Side-chain swaps in a nanobody designed against flagellar protein FliT from Comamonadaceae

Target sequence: MLIDRYKAIERSSQQMLQAAQVQDWEGMARWEGVCSAQIAQLQQQAQNESLAPEQRQEKTGILLRILRNDAQVRTLMEPWMGRLEPLLRPPPQTH

Starting nanobody, numbered sequentially along the chain: QVQLQESGGGLVQAGGSLRLSCAASGSNVAGYALGWYRQAPGKQRELVAHSFGFFLTYYADSVKGRFTISRDNAKNTVYLQMNSLKPEDTAVYYCNAFRPKKLPNQNPYWGQGTQVTVSS

Nothing was measured in the laboratory; every structure and every effect described here is a computed prediction.

(1) With arginine in place of Lys102 in the nanobody's CDR3, predicted binding was unchanged. The swap kept the positive charge, and neither version could be placed reliably on FliT, so there were no contacts to compare. The starting design remained the template.

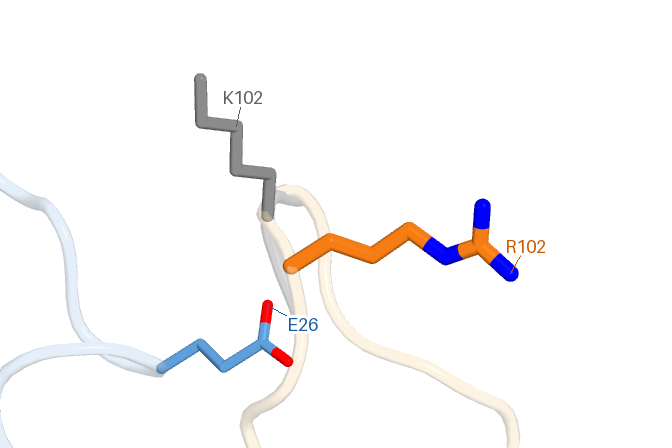
Arginine in place of Lys102 with target Glu26, the old binder overlaid on the new pose; in close-ups the old side chain is gray, the new one orange and target residues blue. The close-ups each come from a single predicted structure, whose polar contacts are dashed; the discussion ignores those that don't recur across predictions.

(2) Tryptophan in place of Leu56, in CDR2, was predicted to make no difference. The larger aromatic side chain left the binding mode as uncertain as before, and the swap was not kept.

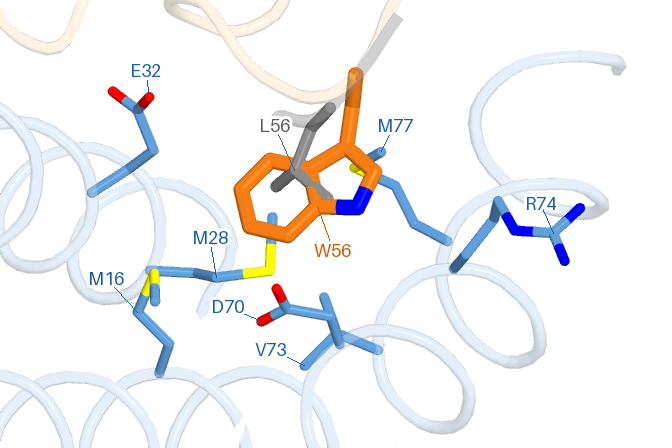
Tryptophan in place of Leu56, with target residues including Met28, Glu32, Arg74 and Met77.

(3) Valine in place of Phe54 in CDR2, together with glycine in place of Leu103 in CDR3, was predicted to boost binding. A credible pose emerged, in which Val54 lay against target Ser36 and hydrogen-bonded through its backbone to target Glu32, while Gly103 made no consistent contact. Both swaps removed bulk and may have relieved crowding, but their contributions could not be separated. This mutant became the template.

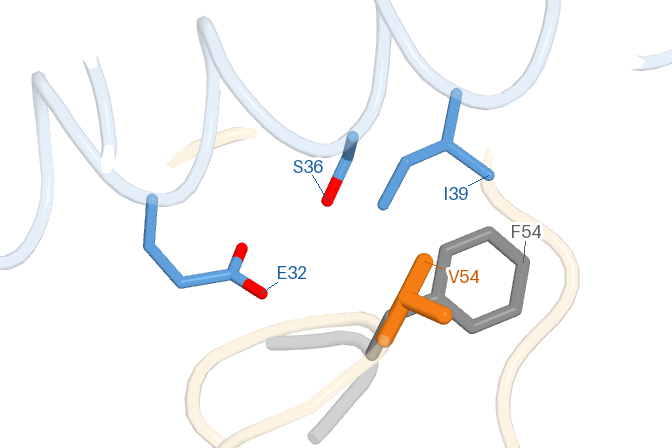
Valine in place of Phe54, with target Glu32, Ser36 and Ile39.

(4) Predicted binding improved with valine in place of Ala33 in CDR1. Alanine had made no lasting contact, whereas valine reached target Trp80, plausibly giving that ring a better nonpolar partner. The nanobody's Phe52 moved from Trp80 to target Ala29 and Glu32. Its Gly31 gained a backbone hydrogen bond to Glu32, and Val54 lost both of its contacts. The swap was carried forward.

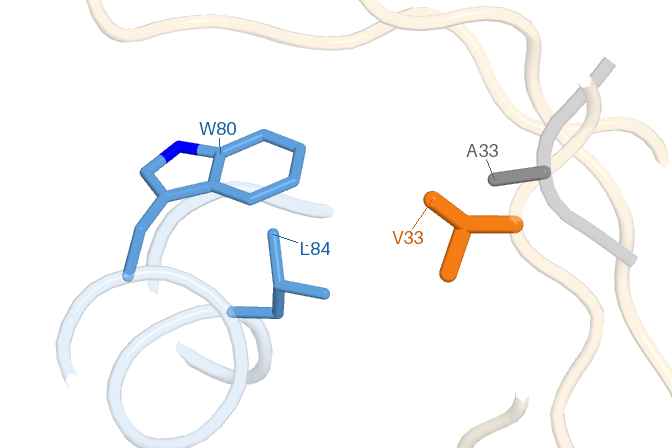
Valine in place of Ala33, with target Trp80 and Leu84.

(5) Leucine in place of Val54 was predicted to be harmless. The longer side chain touched target Ile39, where valine had no steady partner, but framework Trp110 lost contact with target Arg89. The added nonpolar contact brought no net benefit, and the template kept valine.

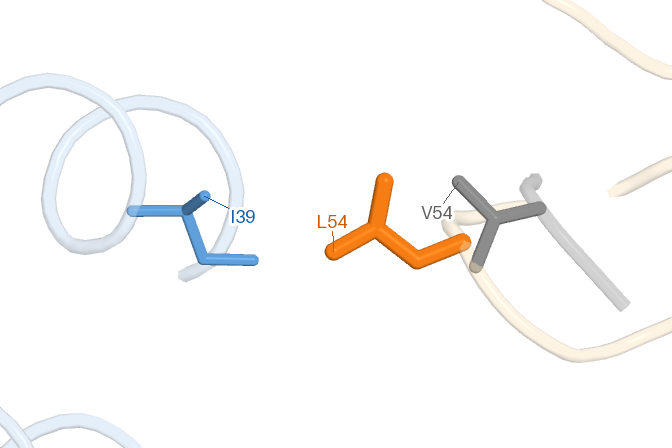
Leucine in place of Val54, with target Ile39.

(6) Arginine in place of Phe55, in CDR2, left predicted binding unchanged. Like phenylalanine, it rested against target Asp70 and made a backbone hydrogen bond to target Arg74, and its positive charge added a salt bridge to Asp70. Elsewhere, the nanobody's Arg99 lost contact with target Ala29. The salt bridge may only have repaid the cost of removing water from the charges. The template was retained.

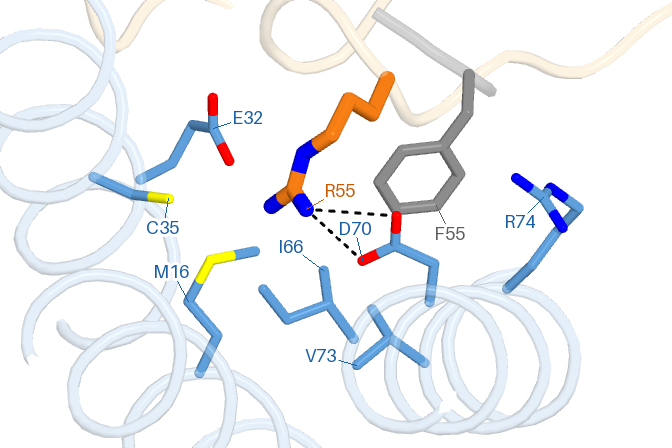
Arginine in place of Phe55, with target residues including Glu32, Asp70 and Arg74.

(7) Glycine in place of Phe98, in CDR3, was predicted to diminish binding sharply. The phenyl ring had nestled against target Trp80, Leu84 and Leu88, and without it no reliable pose remained. This suggested that the ring anchored the nanobody on that hydrophobic patch, although glycine could also have loosened the loop. Phe98 stayed in the template.

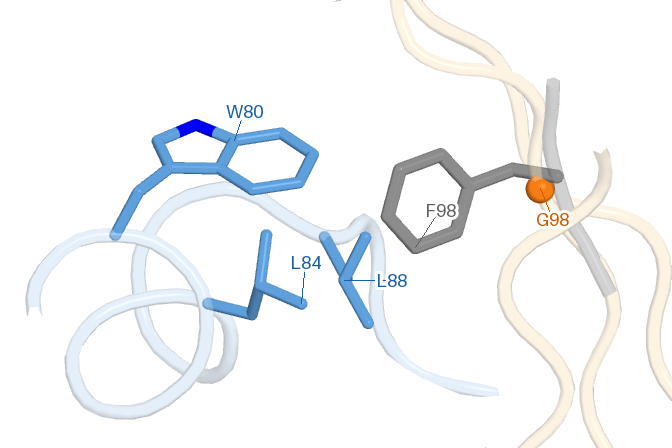
Glycine in place of Phe98, with the mutant overlaid on the earlier pose and target Trp80, Leu84 and Leu88 drawn.

(8) A mutant with leucine in place of Val33 in CDR1 and threonine in place of Ser51 in CDR2 had reduced predicted binding. Residue 33 traded target Trp80 for Met81, and residue 51 lost its faint contact with Met81. The nanobody also lost backbone hydrogen bonds from Gly31 to target Glu32 and from Phe55 to target Arg74, along with Tyr37's contact with target Glu85. New contacts by its Val54, Phe55 and Trp110 did not compensate. Added bulk may have shifted the fit, but neither swap could be blamed individually, and both were dropped.

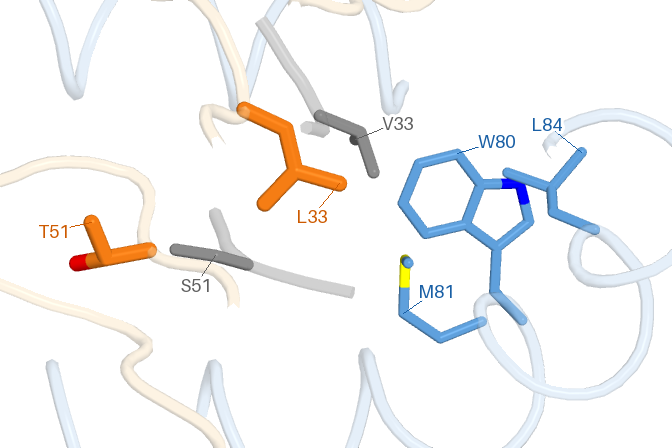
Leucine in place of Val33 and threonine in place of Ser51, with target Trp80, Met81 and Leu84.

(9) Glutamate in place of Pro104, in CDR3, had no predicted effect on binding. Proline had grazed target Leu87; glutamate lay against target Arg83 without forming a salt bridge. Framework Arg45 gained a hydrogen bond to the backbone of target Leu88. The nanobody's Phe52 returned to target Trp80 from Ala29 and Glu32, and Val54 replaced Gly31 as a backbone partner of target Glu32. These exchanges apparently balanced out, and the template stood.

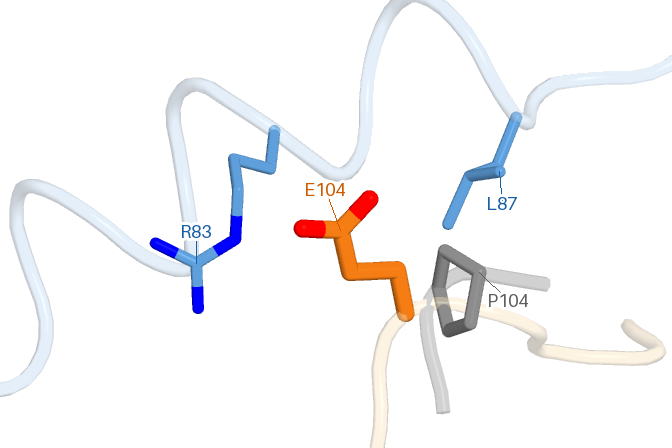
Glutamate in place of Pro104, with target Arg83 and Leu87.

(10) Arginine in place of Phe52, in CDR2, was predicted to be very harmful. Phenylalanine had contacted target Met28, Ala29, Glu32 and Met77, whereas the mutant had no dependable pose. A long, charged side chain was probably ill suited to this mostly nonpolar site, despite the nearby glutamate. The swap was discarded.

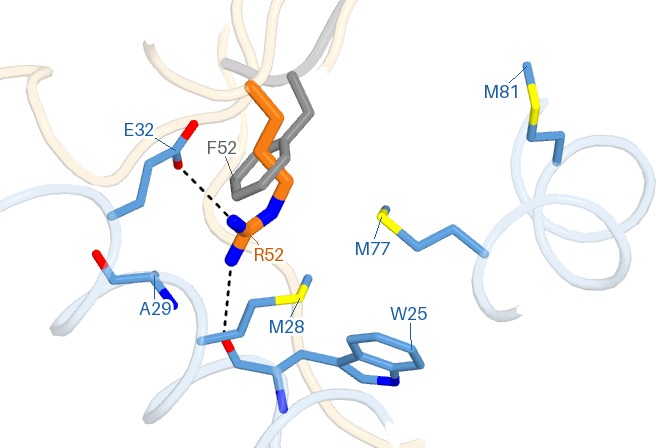
Arginine in place of Phe52, with target residues including Met28, Ala29, Glu32 and Met77.

(11) Predicted binding held level with leucine in place of Asn96 in CDR3. Both side chains only brushed target Leu88, so the more hydrophobic one had little surface to cover. The nanobody's His50 gained a hydrogen bond to the backbone of target Met81, and its Phe55 and Gln106 reached target Met16 and Trp80, respectively, while Trp110 left target Arg89. The template did not change.

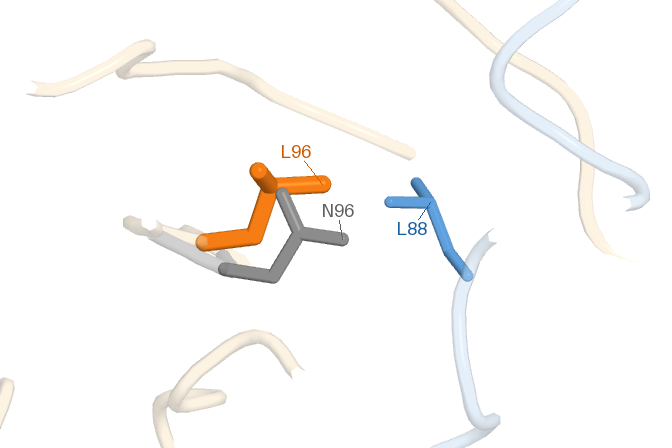
Leucine in place of Asn96, with target Leu88.

(12) Isoleucine in place of Arg99, in CDR3, was predicted to be helpful. Arginine had lain against target Ala29; isoleucine met target Glu26, perhaps along its nonpolar stem. The nanobody's Phe52 shifted from target Ala29 and Glu32 to Trp80, while Val54 regained target Ser36 and took over from Gly31 in bonding to Glu32. Much the same shift had brought no gain in mutant 9, so a compact, uncharged residue next to Phe98 may itself have been the advantage. This mutant became the template.

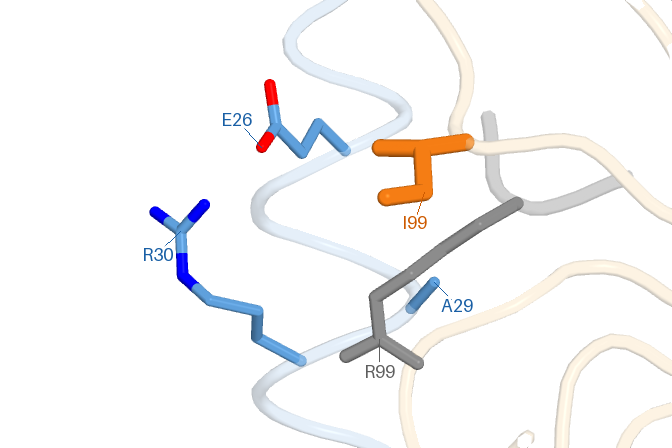
Isoleucine in place of Arg99, with target Glu26, Ala29 and Arg30.

(13) Leucine in place of Val54, now on the Ile99 template, was predicted to diminish binding. Leucine kept the contact with target Ser36 and the backbone bond to target Glu32, and the nanobody's Phe52 gained target Ala29. However, three CDR2 hydrogen bonds disappeared: Leu56 to target Glu32, Thr57 to target Arg74 and Tyr58 to target Glu78. The extra bulk, tolerated in mutant 5, may have displaced the loop now that residue 54 sat against the target helix. Valine was retained.

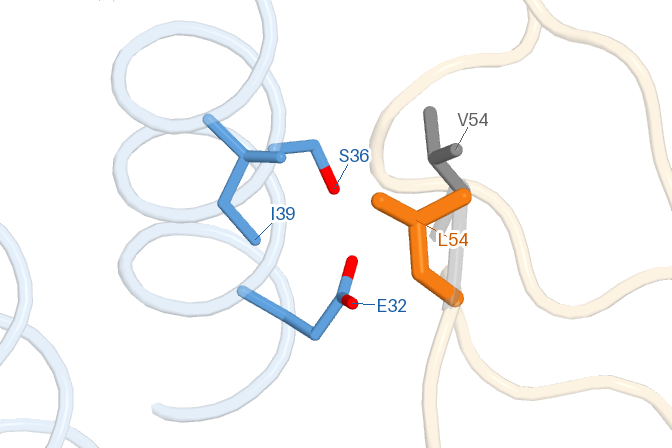
Leucine in place of Val54, with target Glu32, Ser36 and Ile39.

(14) On the same template, arginine in place of Phe55 was predicted to be harmless. It preserved the backbone bond to target Glu32 and the contact with Ile39, and formed a salt bridge with target Asp70. It gave up target Ser36 and the backbone bond to Arg74, and neighboring Leu56 lost its bond to Glu32. As in mutant 6, the charge pair gave no net gain, and the swap was not adopted.

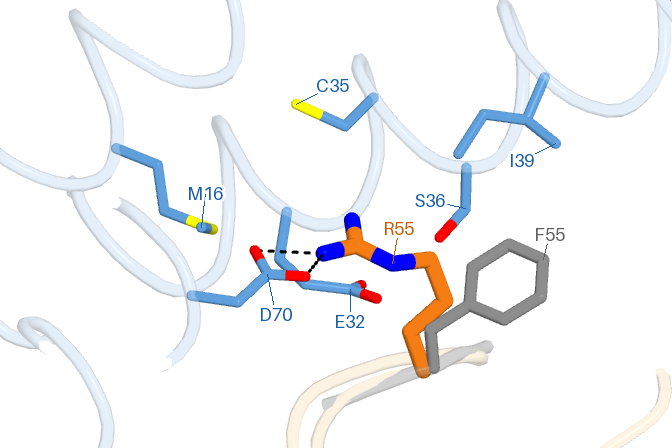
Arginine in place of Phe55, with target residues including Glu32, Ser36, Ile39 and Asp70.

(15) Predicted binding was reduced by valine in place of Asn105 in CDR3. Asparagine had no stable contact, and valine reached target Leu88. However, the adjacent Gln106 lost its own contact with Leu88, and the nanobody's Tyr58 lost its hydrogen bond to target Glu78. Valine thus seemed to displace an existing contact instead of adding one. The template kept asparagine.

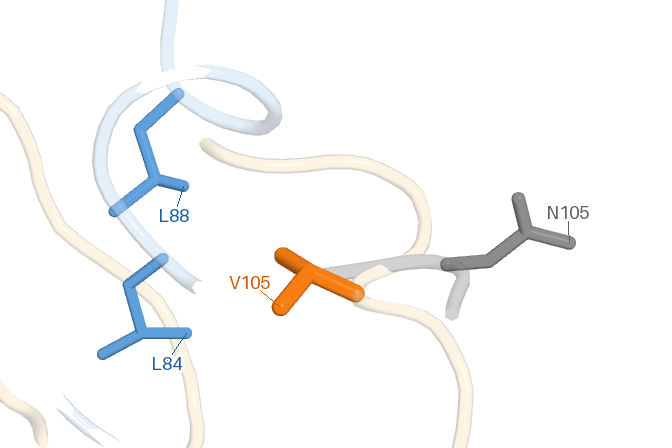
Valine in place of Asn105, with target Leu84 and Leu88.

(16) Valine in place of Phe52 was predicted to boost binding. Phenylalanine had touched target Met28, Met77, Trp80 and Met81; valine kept Met28 and Met81 and added Ala29. The hydrogen bonds from the nanobody's Thr57 to target Arg74 and Tyr58 to target Glu78 were lost, so the contacts alone did not explain the gain. Taken with mutant 10, the result suggested that the site preferred a small nonpolar side chain. The swap was kept.

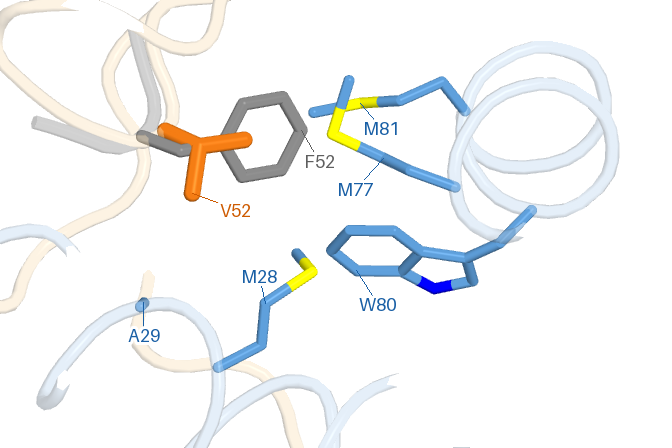
Valine in place of Phe52, with target Met28, Ala29, Met77, Trp80 and Met81.

Mutant 16 was the best design overall, carrying Val33, Val52, Val54, Ile99 and Gly103. Its predicted binding was far better than that of the starting nanobody, although the modelled interface was only moderately certain.

Final sequence: QVQLQESGGGLVQAGGSLRLSCAASGSNVAGYVLGWYRQAPGKQRELVAHSVGVFLTYYADSVKGRFTISRDNAKNTVYLQMNSLKPEDTAVYYCNAFIPKKGPNQNPYWGQGTQVTVSS

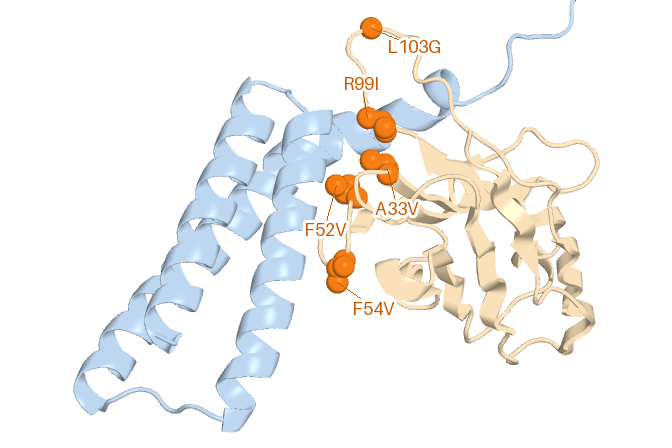
The final complex, with the target pale blue, the nanobody pale orange and side chains that differ from the start shown as orange spheres.

The predictions favored a binder that covered the nonpolar faces of FliT's helices with closely fitting side chains. In CDR3, they favored aromatic Phe98 against target Trp80, Leu84 and Leu88, followed by branched, uncharged Ile99 at target Glu26. The nanobody's Pro100 contacted target Trp25, Glu26 and Trp80, while its Gln106, Pro108 and Trp110 surrounded target Leu88. Valine was favored at CDR1 position 33, although its contact with Trp80 did not persist in the final model.

In CDR2, the predictions favored small nonpolar residues at position 52, facing target Met28, Ala29 and Met81, and at position 54, facing target Ser36. The backbone of binder residues 54 to 56 hydrogen-bonded to target Glu32, and that of residue 55, which accepted phenylalanine or arginine, also bonded to target Arg74. The nanobody's His50, Leu56 and Tyr58 covered target residues including Met77, Met81 and Leu84, and framework Tyr37, Gln44, Arg45 and Leu47 engaged the stretch from target Glu85 to Arg89.

The predictions argued against stripping the ring from binder position 98, placing arginine at 52, enlarging 54, enlarging 33 and 51 together, or putting valine at 105. An isolated new salt bridge or nonpolar contact was not enough to improve predicted binding when existing contacts were given up in exchange.